Mutating a minibinder against a CheW-like domain

We start with a 64-residue minibinder that lays two helices across its target, a CheW-like domain-containing protein from Pseudomonadota. Every structure here is predicted, and every outcome is computed from those structures rather than measured.

The target: MSRQIIKPFELLLEYEKRSVSHALGSAEEETDLGDWSGIGFKVGDIHLISAVNNVNEVVILPELIRIPGIDPWVLGLVNIRSNLIPAIDLRLYLTGEPAKLTKHSRMLVINQPGGQAGLVVEEVFGQRHFKQSQWEDVEGENNSKIYSYCDKFFSHDEVVWNVFAMEQLVQDTQFQNASIK

The starting binder: SPKSIEELYDEKFKKSTKEILKILRKFAEKYGVSPDSEQYKNVERFLIRMFGRRVARELKELLQ

Predicted starting complex, target first:
Amino acid sequence: MSRQIIKPFELLLEYEKRSVSHALGSAEEETDLGDWSGIGFKVGDIHLISAVNNVNEVVILPELIRIPGIDPWVLGLVNIRSNLIPAIDLRLYLTGEPAKLTKHSRMLVINQPGGQAGLVVEEVFGQRHFKQSQWEDVEGENNSKIYSYCDKFFSHDEVVWNVFAMEQLVQDTQFQNASIK
Amino acid sequence: SPKSIEELYDEKFKKSTKEILKILRKFAEKYGVSPDSEQYKNVERFLIRMFGRRVARELKELLQ
């Protein structure tokens, strides 16, 4: 079932209203502190966005060494300025299909219990800014694991940006833990 | 005498952990990362956890 898409014209219209109010010297424009910032990225055909404070940096995927006998969504190890971290195929983790890596692929460096990890994603679109009043609740049911981390979205330029709960991902027991016996 | 589930887990875990830690050590040496550093210890712990979970899952499947 396709996700409802908010037409970009409606978002542009709201932006134009704010621009006119600001040009007329409305002091109330300066007190709207509901701004929200995120890093947009792509997993498969799904556009995701995570709060900017969840991402330490975005890098081109460095040289990677594979670790045999580990879950396949752990791509291996990379080095970031003498900091060794695991590189995670986020698409494979979330969907069961390996990421299609190209020259556009990037790695999001994030914090997790016990250190840092790199989330390999198929494209990063940079920082985007929305007001929290623009959030829309996801309607309908979706059995995809990706959408289990998403309960809100923004629409901009005919793109649906699904707000991805990074903090939920890093607390996921499958993501964190080996079971000990 | 037959081996218990715990003994099979320990054997597989130790053998594979040795290989993984060798790979980690070699990669760290390439980039001048000390085994005493916190970042080395963090990734070491991560690999041990992920691999232990994999081994436990494999043994559970084998013994069904």
């Amino acid at each position: 079932m396709s996700r409802q898409i908010i037409k970009p014209f409606e978002l542009l219209l709201e932006y134009e209203k704010r621009s006119v109010s600001h040009a007329l010297g409305s002091a109330e424009e300066e007190t709207d502190l509901g701004d929200w910032s995120g890093i947009g990225f792509k997993v498969g055909d799904i556009h995701l966005i995570s709060a900017v404070n969840n991402v330490n940096e975005v890098v081109i995927l460095p040289e990677l060494i594979r670790i045999p006998g580990i879950d396949p969504w752990v791509l291996g190890l990379v080095n970031i300025r003498s900091n060794l971290i695991p590189a995670i195929d986020l698409r494979l983790y979330l969907t069961g299909e390996p990421a299609k890596l190209t020259k556009h692929s990037r790695m999001l460096v994030i914090n997790q219990p016990g250190g840092q990890a790199g989330l390999v994603v198929e494209e990063v679109f940079g920082q985007r800014h929305f007001k929290q009043s623009q959030w829309e609740d996801v309607e309908g049911e979706n059995n995809s694991k990706i959408y289990s981390y998403c309960d809100k979205f923004f629409s901009h330029d005919e793109v649906v940006w699904n707000v991805f709960a990074m903090e939920q991902l890093v607390q996921d027991t499958q993501f964190q833990n080996a079971s000990i016996k | 005498s037959p081996k218990s589930i715990e003994e099979l887990y320990d054997e597989k875990f130790k053998k594979s952990t040795k290989e993984i830690l060798k790979i980690l050590r070699k990669f760290a040496e390439k980039y001048g990362v000390s085994p005493d550093s916190e970042q080395y210890k963090n990734v070491e712990r991560f690999l041990i956890r992920m691999f232990g979970r994999r081994v436990a899952r494999e043994l559970k499947e084998l013994l069904q």

The binder's first helix sets I23 and F27 into a hydrophobic patch that includes target I65, I67, L77 and L84, while binder K30 and Y31 reach target E63. The second helix adds V43, F46, L47 and M50, then meets the target loop from G69 to D71. Each round mutates the best design so far, which we call the reference.

We begin with F46L, which scores level with the reference and is not kept. On the second helix, phenylalanine touches target V74 and P86, whereas the smaller leucine reaches only P86. The binder also shifts, and new contacts from its M50 may offset the loss.

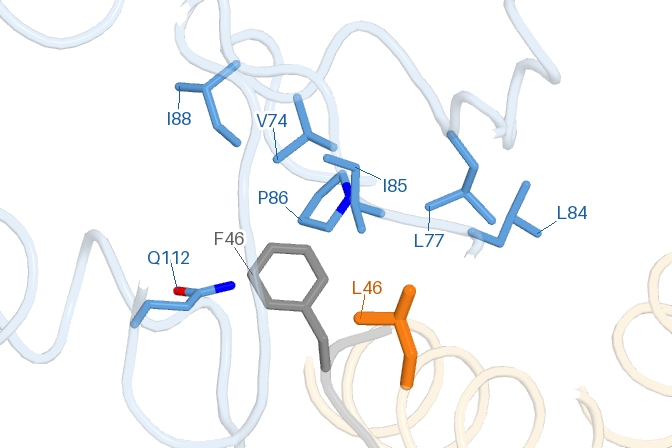
F46L near target V74 and P86, with the old side chain gray, the new one orange and target residues blue. Only one of the repeated predictions is pictured each time, with dashes for its possible hydrogen bonds; the discussion ignores those that don't recur across predictions.

Next, F27W+K30Y ranks worse. Both mutations put large rings on the first helix, where F27 lay against target I65, L77, V78 and L84 and K30 formed a salt bridge with target E63. The mutant cannot be placed reliably, so crowding and lost charge are only guesses.

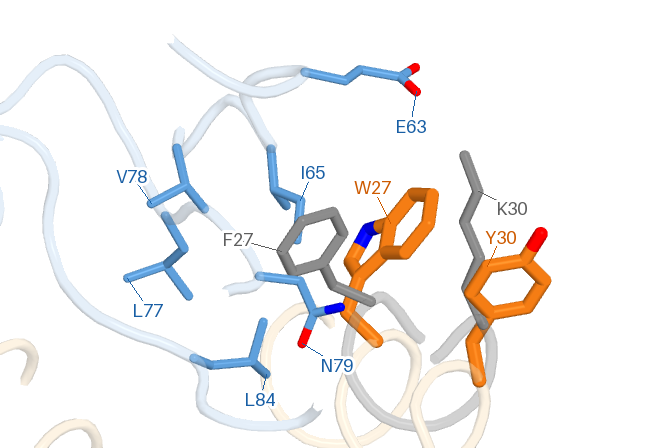
F27W+K30Y with target E63, I65, L77 and L84.

R49W is computed to be unfavorable. This second-helix arginine rests against target A178, near the end of that chain. With tryptophan the binding position becomes uncertain, leaving no dependable contacts to explain the result.

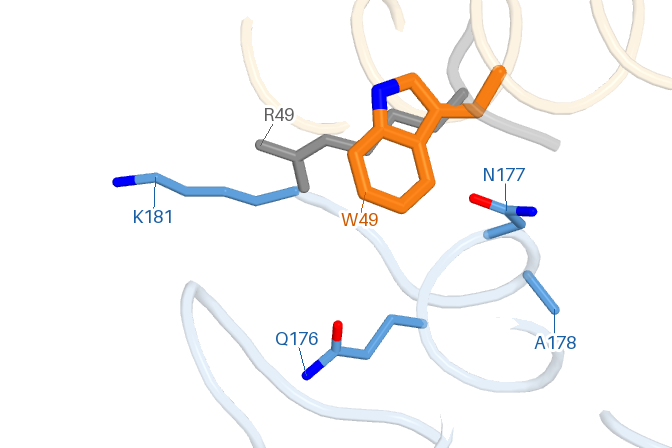
R49W beside target Q176, N177 and A178.

With F27L, the modelled interface deteriorates. Leucine is still hydrophobic, but may be too small to fill the space between target I65, L77 and L84. We can only infer that, since the mutant's placement is again doubtful.

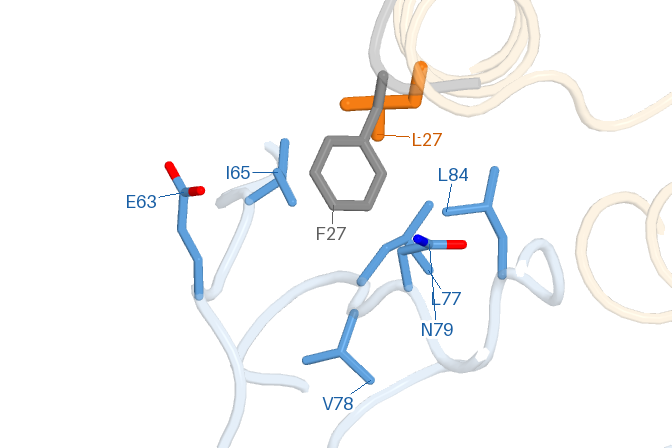
F27L among target I65, L77, V78 and L84.

R57I scores above the reference and takes its place. Late in the second helix, arginine formed a salt bridge with target D71, while isoleucine finds no lasting partner. Binder R54 also loses its hydrogen bond to the backbone of target I70. These losses do not explain the gain.

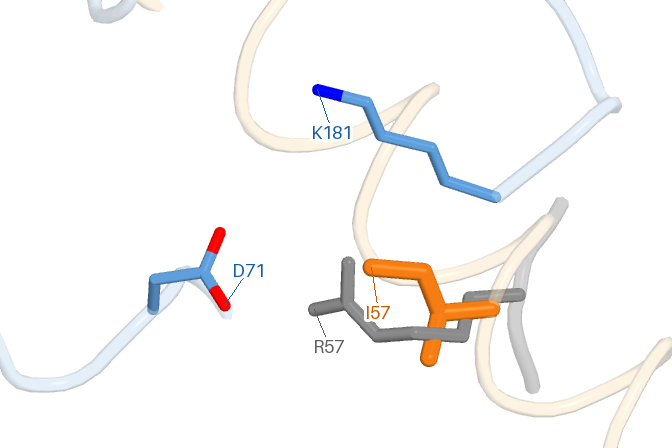
R57I with target D71 and K181.

On that background, R54A ranks worse. In the reference, binder R54 lies along target I70 and D71 and now supplies the salt bridge to D71. Alanine just grazes target G69, probably leaving this loop poorly covered, despite a new hydrogen bond from binder R53 to target N177.

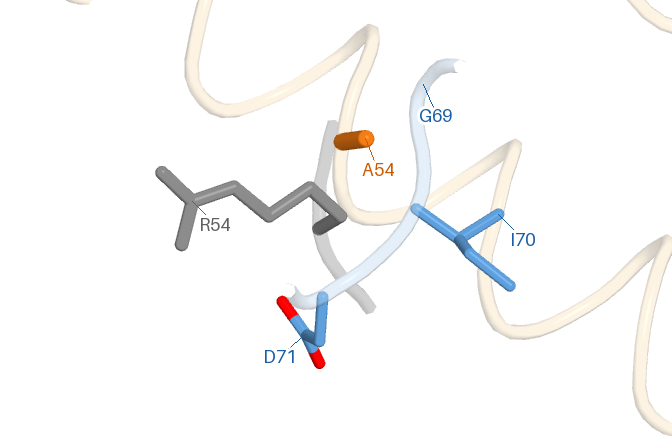
R54A at target G69, I70 and D71.

R54K scores below the reference too. Lysine keeps the positive charge and touches target G69 and I70, but makes no salt bridge with D71. Charge alone seems not to replace arginine's broad, flat tip.

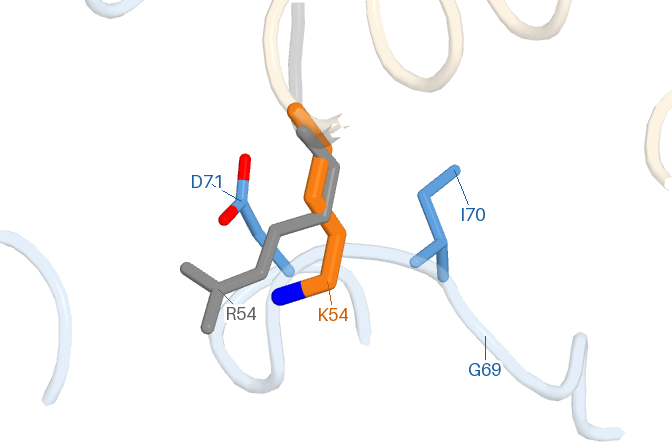
R54K beside target G69, I70 and D71.

Q39S is computed to be favorable, and we carry it forward. Early in the second helix, glutamine leaned on target N83. Serine keeps that contact, adds target L84 and hydrogen bonds to its backbone. A short hydroxyl side chain plausibly suits this close approach, although binder I23 loses touch with target I65.

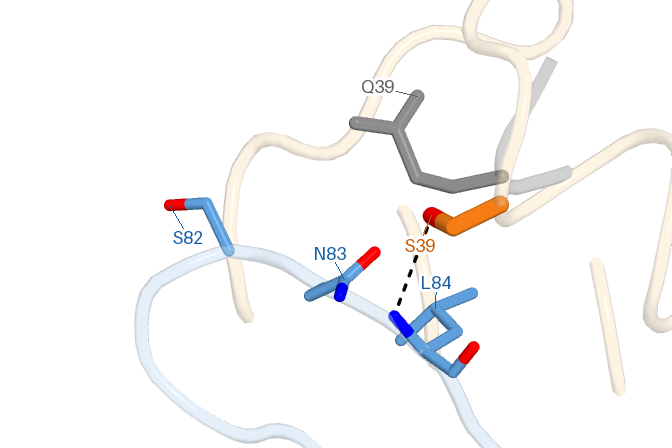
Q39S with target S82, N83 and L84.

Now comes I57R, and the modelled interface improves, so the reference becomes the starting design plus Q39S. Isoleucine only brushed target I180, and arginine restores the salt bridge to target D71. Notice that the opposite swap also ranked better, before S39 was present. The value of this bridge may depend on its surroundings, or the predictions may simply vary.

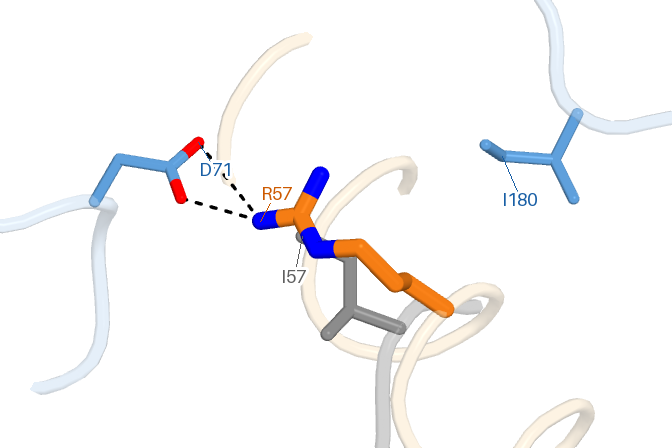
I57R near target D71 and I180.

F27Y+K60R ranks far worse. Tyrosine hydrogen bonds to target N79 but gives up L77 and V78, and binder I23 and L47 lose target I67 and L77, respectively. Position 60, on the second helix, has no stable contact either way. A hydroxyl disturbing the hydrophobic patch is the likelier cause, though the pair does not isolate it.

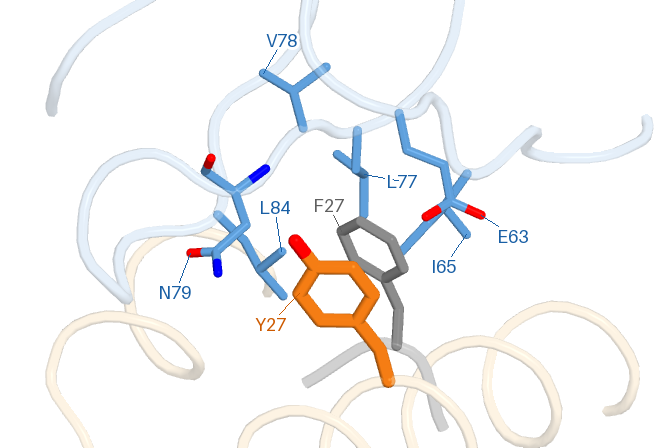
F27Y among target I65, L77, N79 and L84.

V43I+K60E scores far below the reference. In the middle of the interface, isoleucine keeps valine's contacts with target L77, L84 and I85 and adds P86, while binder S39 no longer rests against L84. The extra carbon may act as a wedge. E60 has no consistent partner, but its reversed charge could also matter.

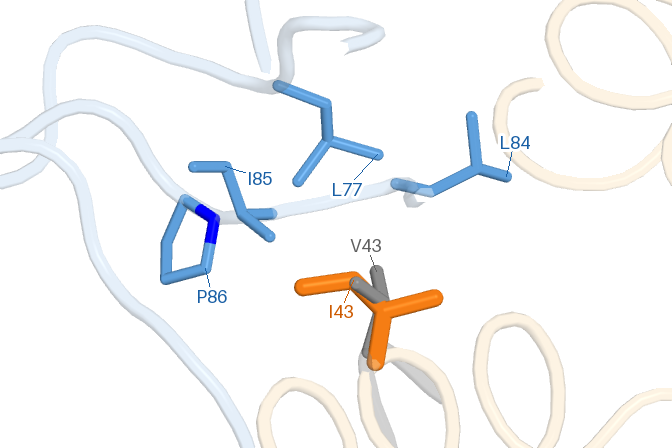
V43I against target L77, L84, I85 and P86.

I20P+M50Q leaves the ranking essentially unchanged, and the reference stays. On the first helix, proline touches target I67 as isoleucine did. Glutamine trades methionine's contacts with target I70, W73 and N177 for A178. Binder I23 regains target I65 while binder R57 loses its salt bridge, so gains and losses may cancel.

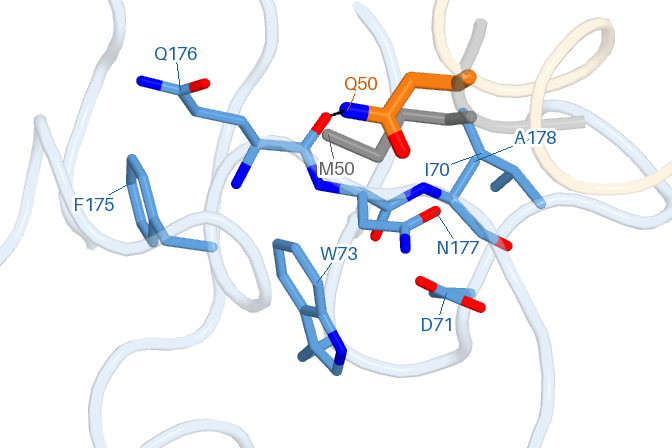
M50Q with target I70, W73, N177 and A178.

F46M is computed to be unfavorable. Methionine keeps target P86 and loses V74, but so did leucine, without penalty, in the starting design. The difference may lie nearby, where binder V43, L47 and M50 now part from target I85, L77 and W73, respectively.

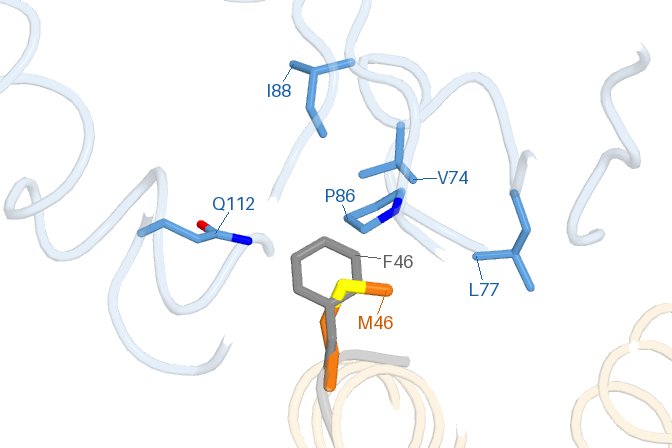
F46M near target V74, L77 and P86.

With Y31N+M50Q, the design ranks worse. At the end of the first helix, asparagine replaces tyrosine's hydrogen bond to target E63 with one to N79. Glutamine retains only target W73. M50Q was tolerated alongside I20P, which casts suspicion on Y31N, but neither mutation is tested alone.

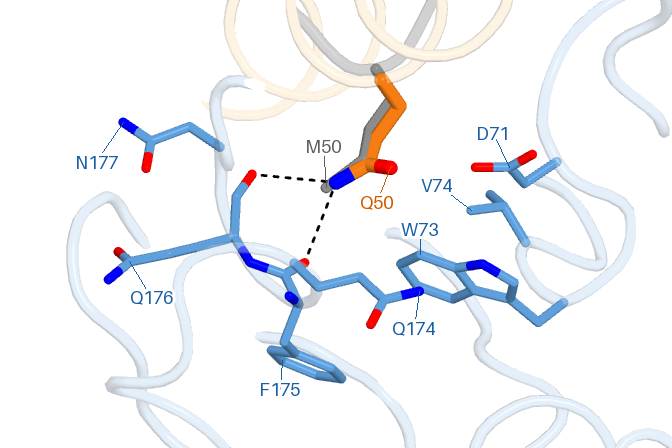
M50Q beside target W73, Q176 and N177.

R54N makes the modelled interface deteriorate sharply. In this reference, arginine hydrogen bonds to the backbone of target I70, whereas asparagine holds no persistent contact. It can donate hydrogen bonds, but is probably too short to reach the loop.

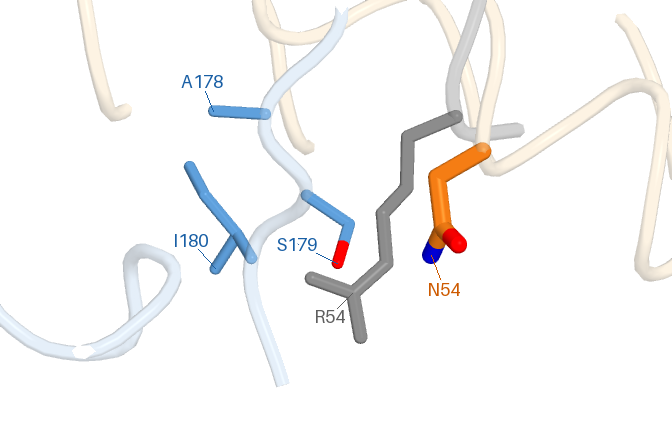
R54N, with the old binder laid onto the new pose, and target A178, S179 and I180.

N42E+V43I scores below the reference. On the second helix, glutamate meets target G114 just as asparagine did. Isoleucine again adds target P86, and binder S39 loses its close fit against N83 and L84. The repeated pattern suggests crowding at position 43, though N42E may contribute.

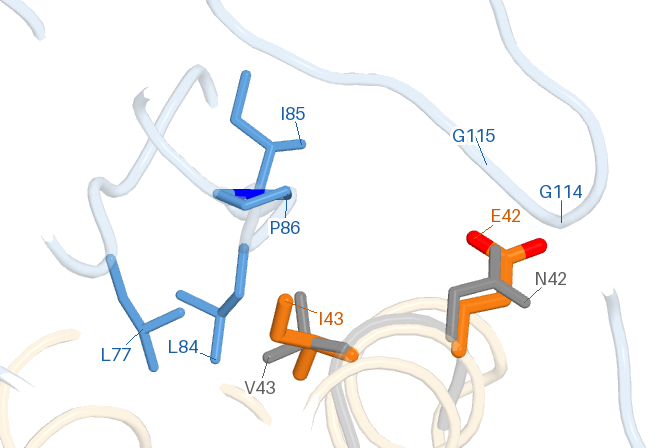
N42E+V43I with target L84, I85, P86 and G114.

I20P+F51I ranks better and becomes the reference. Proline keeps target I67 and adds P68, and binder I23 recovers target I65. On the second helix, position 51 moves from target G69 to I70, which offers a hydrophobic side chain where glycine has none. Both changes plausibly tighten the fit, so the credit belongs to the pair.

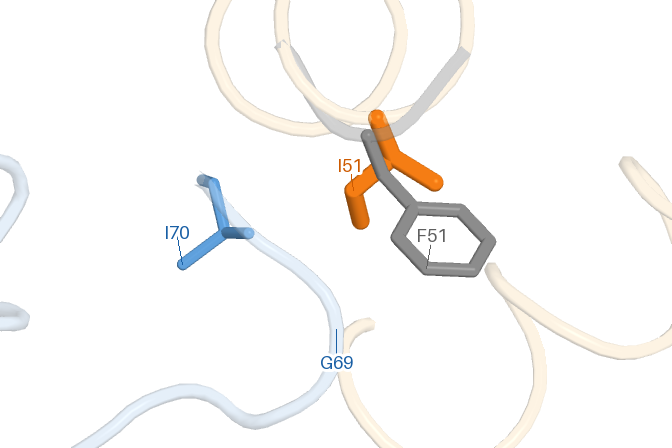
F51I beside target G69 and I70.

R54F scores about the same as the reference and is not kept. Phenylalanine cannot make arginine's hydrogen bond to the backbone of target I70, but it spreads across G69, I70 and D71. Since alanine, lysine and asparagine all ranked worse, a large, flat group may matter more here than charge.

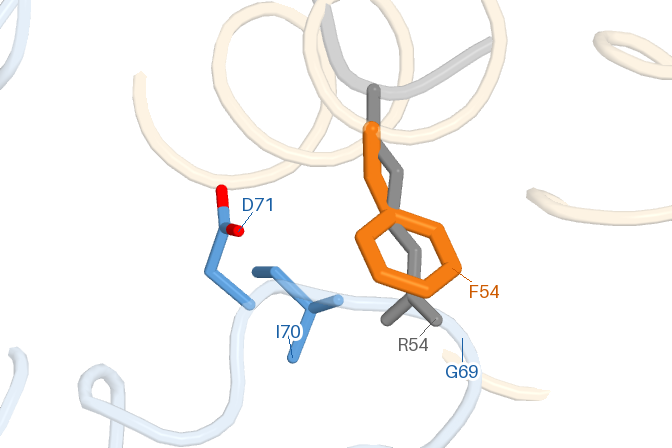
R54F against target G69, I70 and D71.

The best design of the series is therefore I20P+Q39S+F51I. It ranks far better than the start, and its interface is predicted with confidence.

Its sequence: SPKSIEELYDEKFKKSTKEPLKILRKFAEKYGVSPDSESYKNVERFLIRMIGRRVARELKELLQ

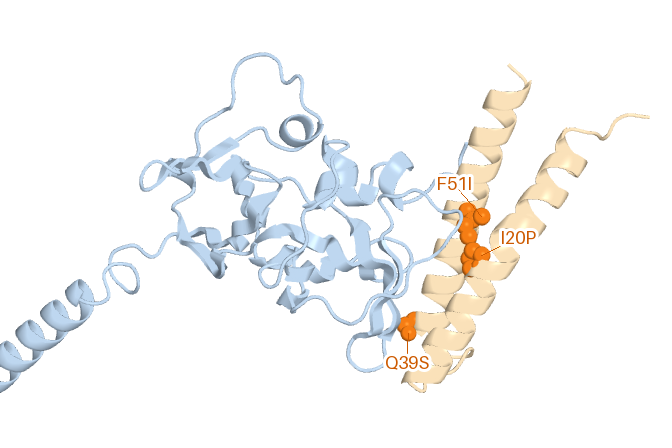
The final complex, with the target pale blue, the binder pale orange and the side chains of I20P, Q39S and F51I as orange spheres.

So what does this target want? The predictions favor a closely fitted hydrophobic center, with binder I23, F27, V43 and L47 covering target I65, I67, L77 and L84. Phenylalanine is preferred at 27 and valine at 43, since every design with another residue at either ranked worse, though most carried a second mutation. At 46, phenylalanine or leucine serves, and methionine is disfavored.

Around that center, the models favor a small serine at 39 bonding to the backbone of target L84, and proline at 20 together with isoleucine at 51 along target I67 to I70. They retain binder K30 and Y31 facing target E63, and a broad arginine or phenylalanine at 54. With S39 present, they prefer arginine at 57, opposite target D71. What they discourage is a short side chain or lysine at 54 and, more tentatively, extra bulk or polarity in the center, even when it brings a new contact or hydrogen bond.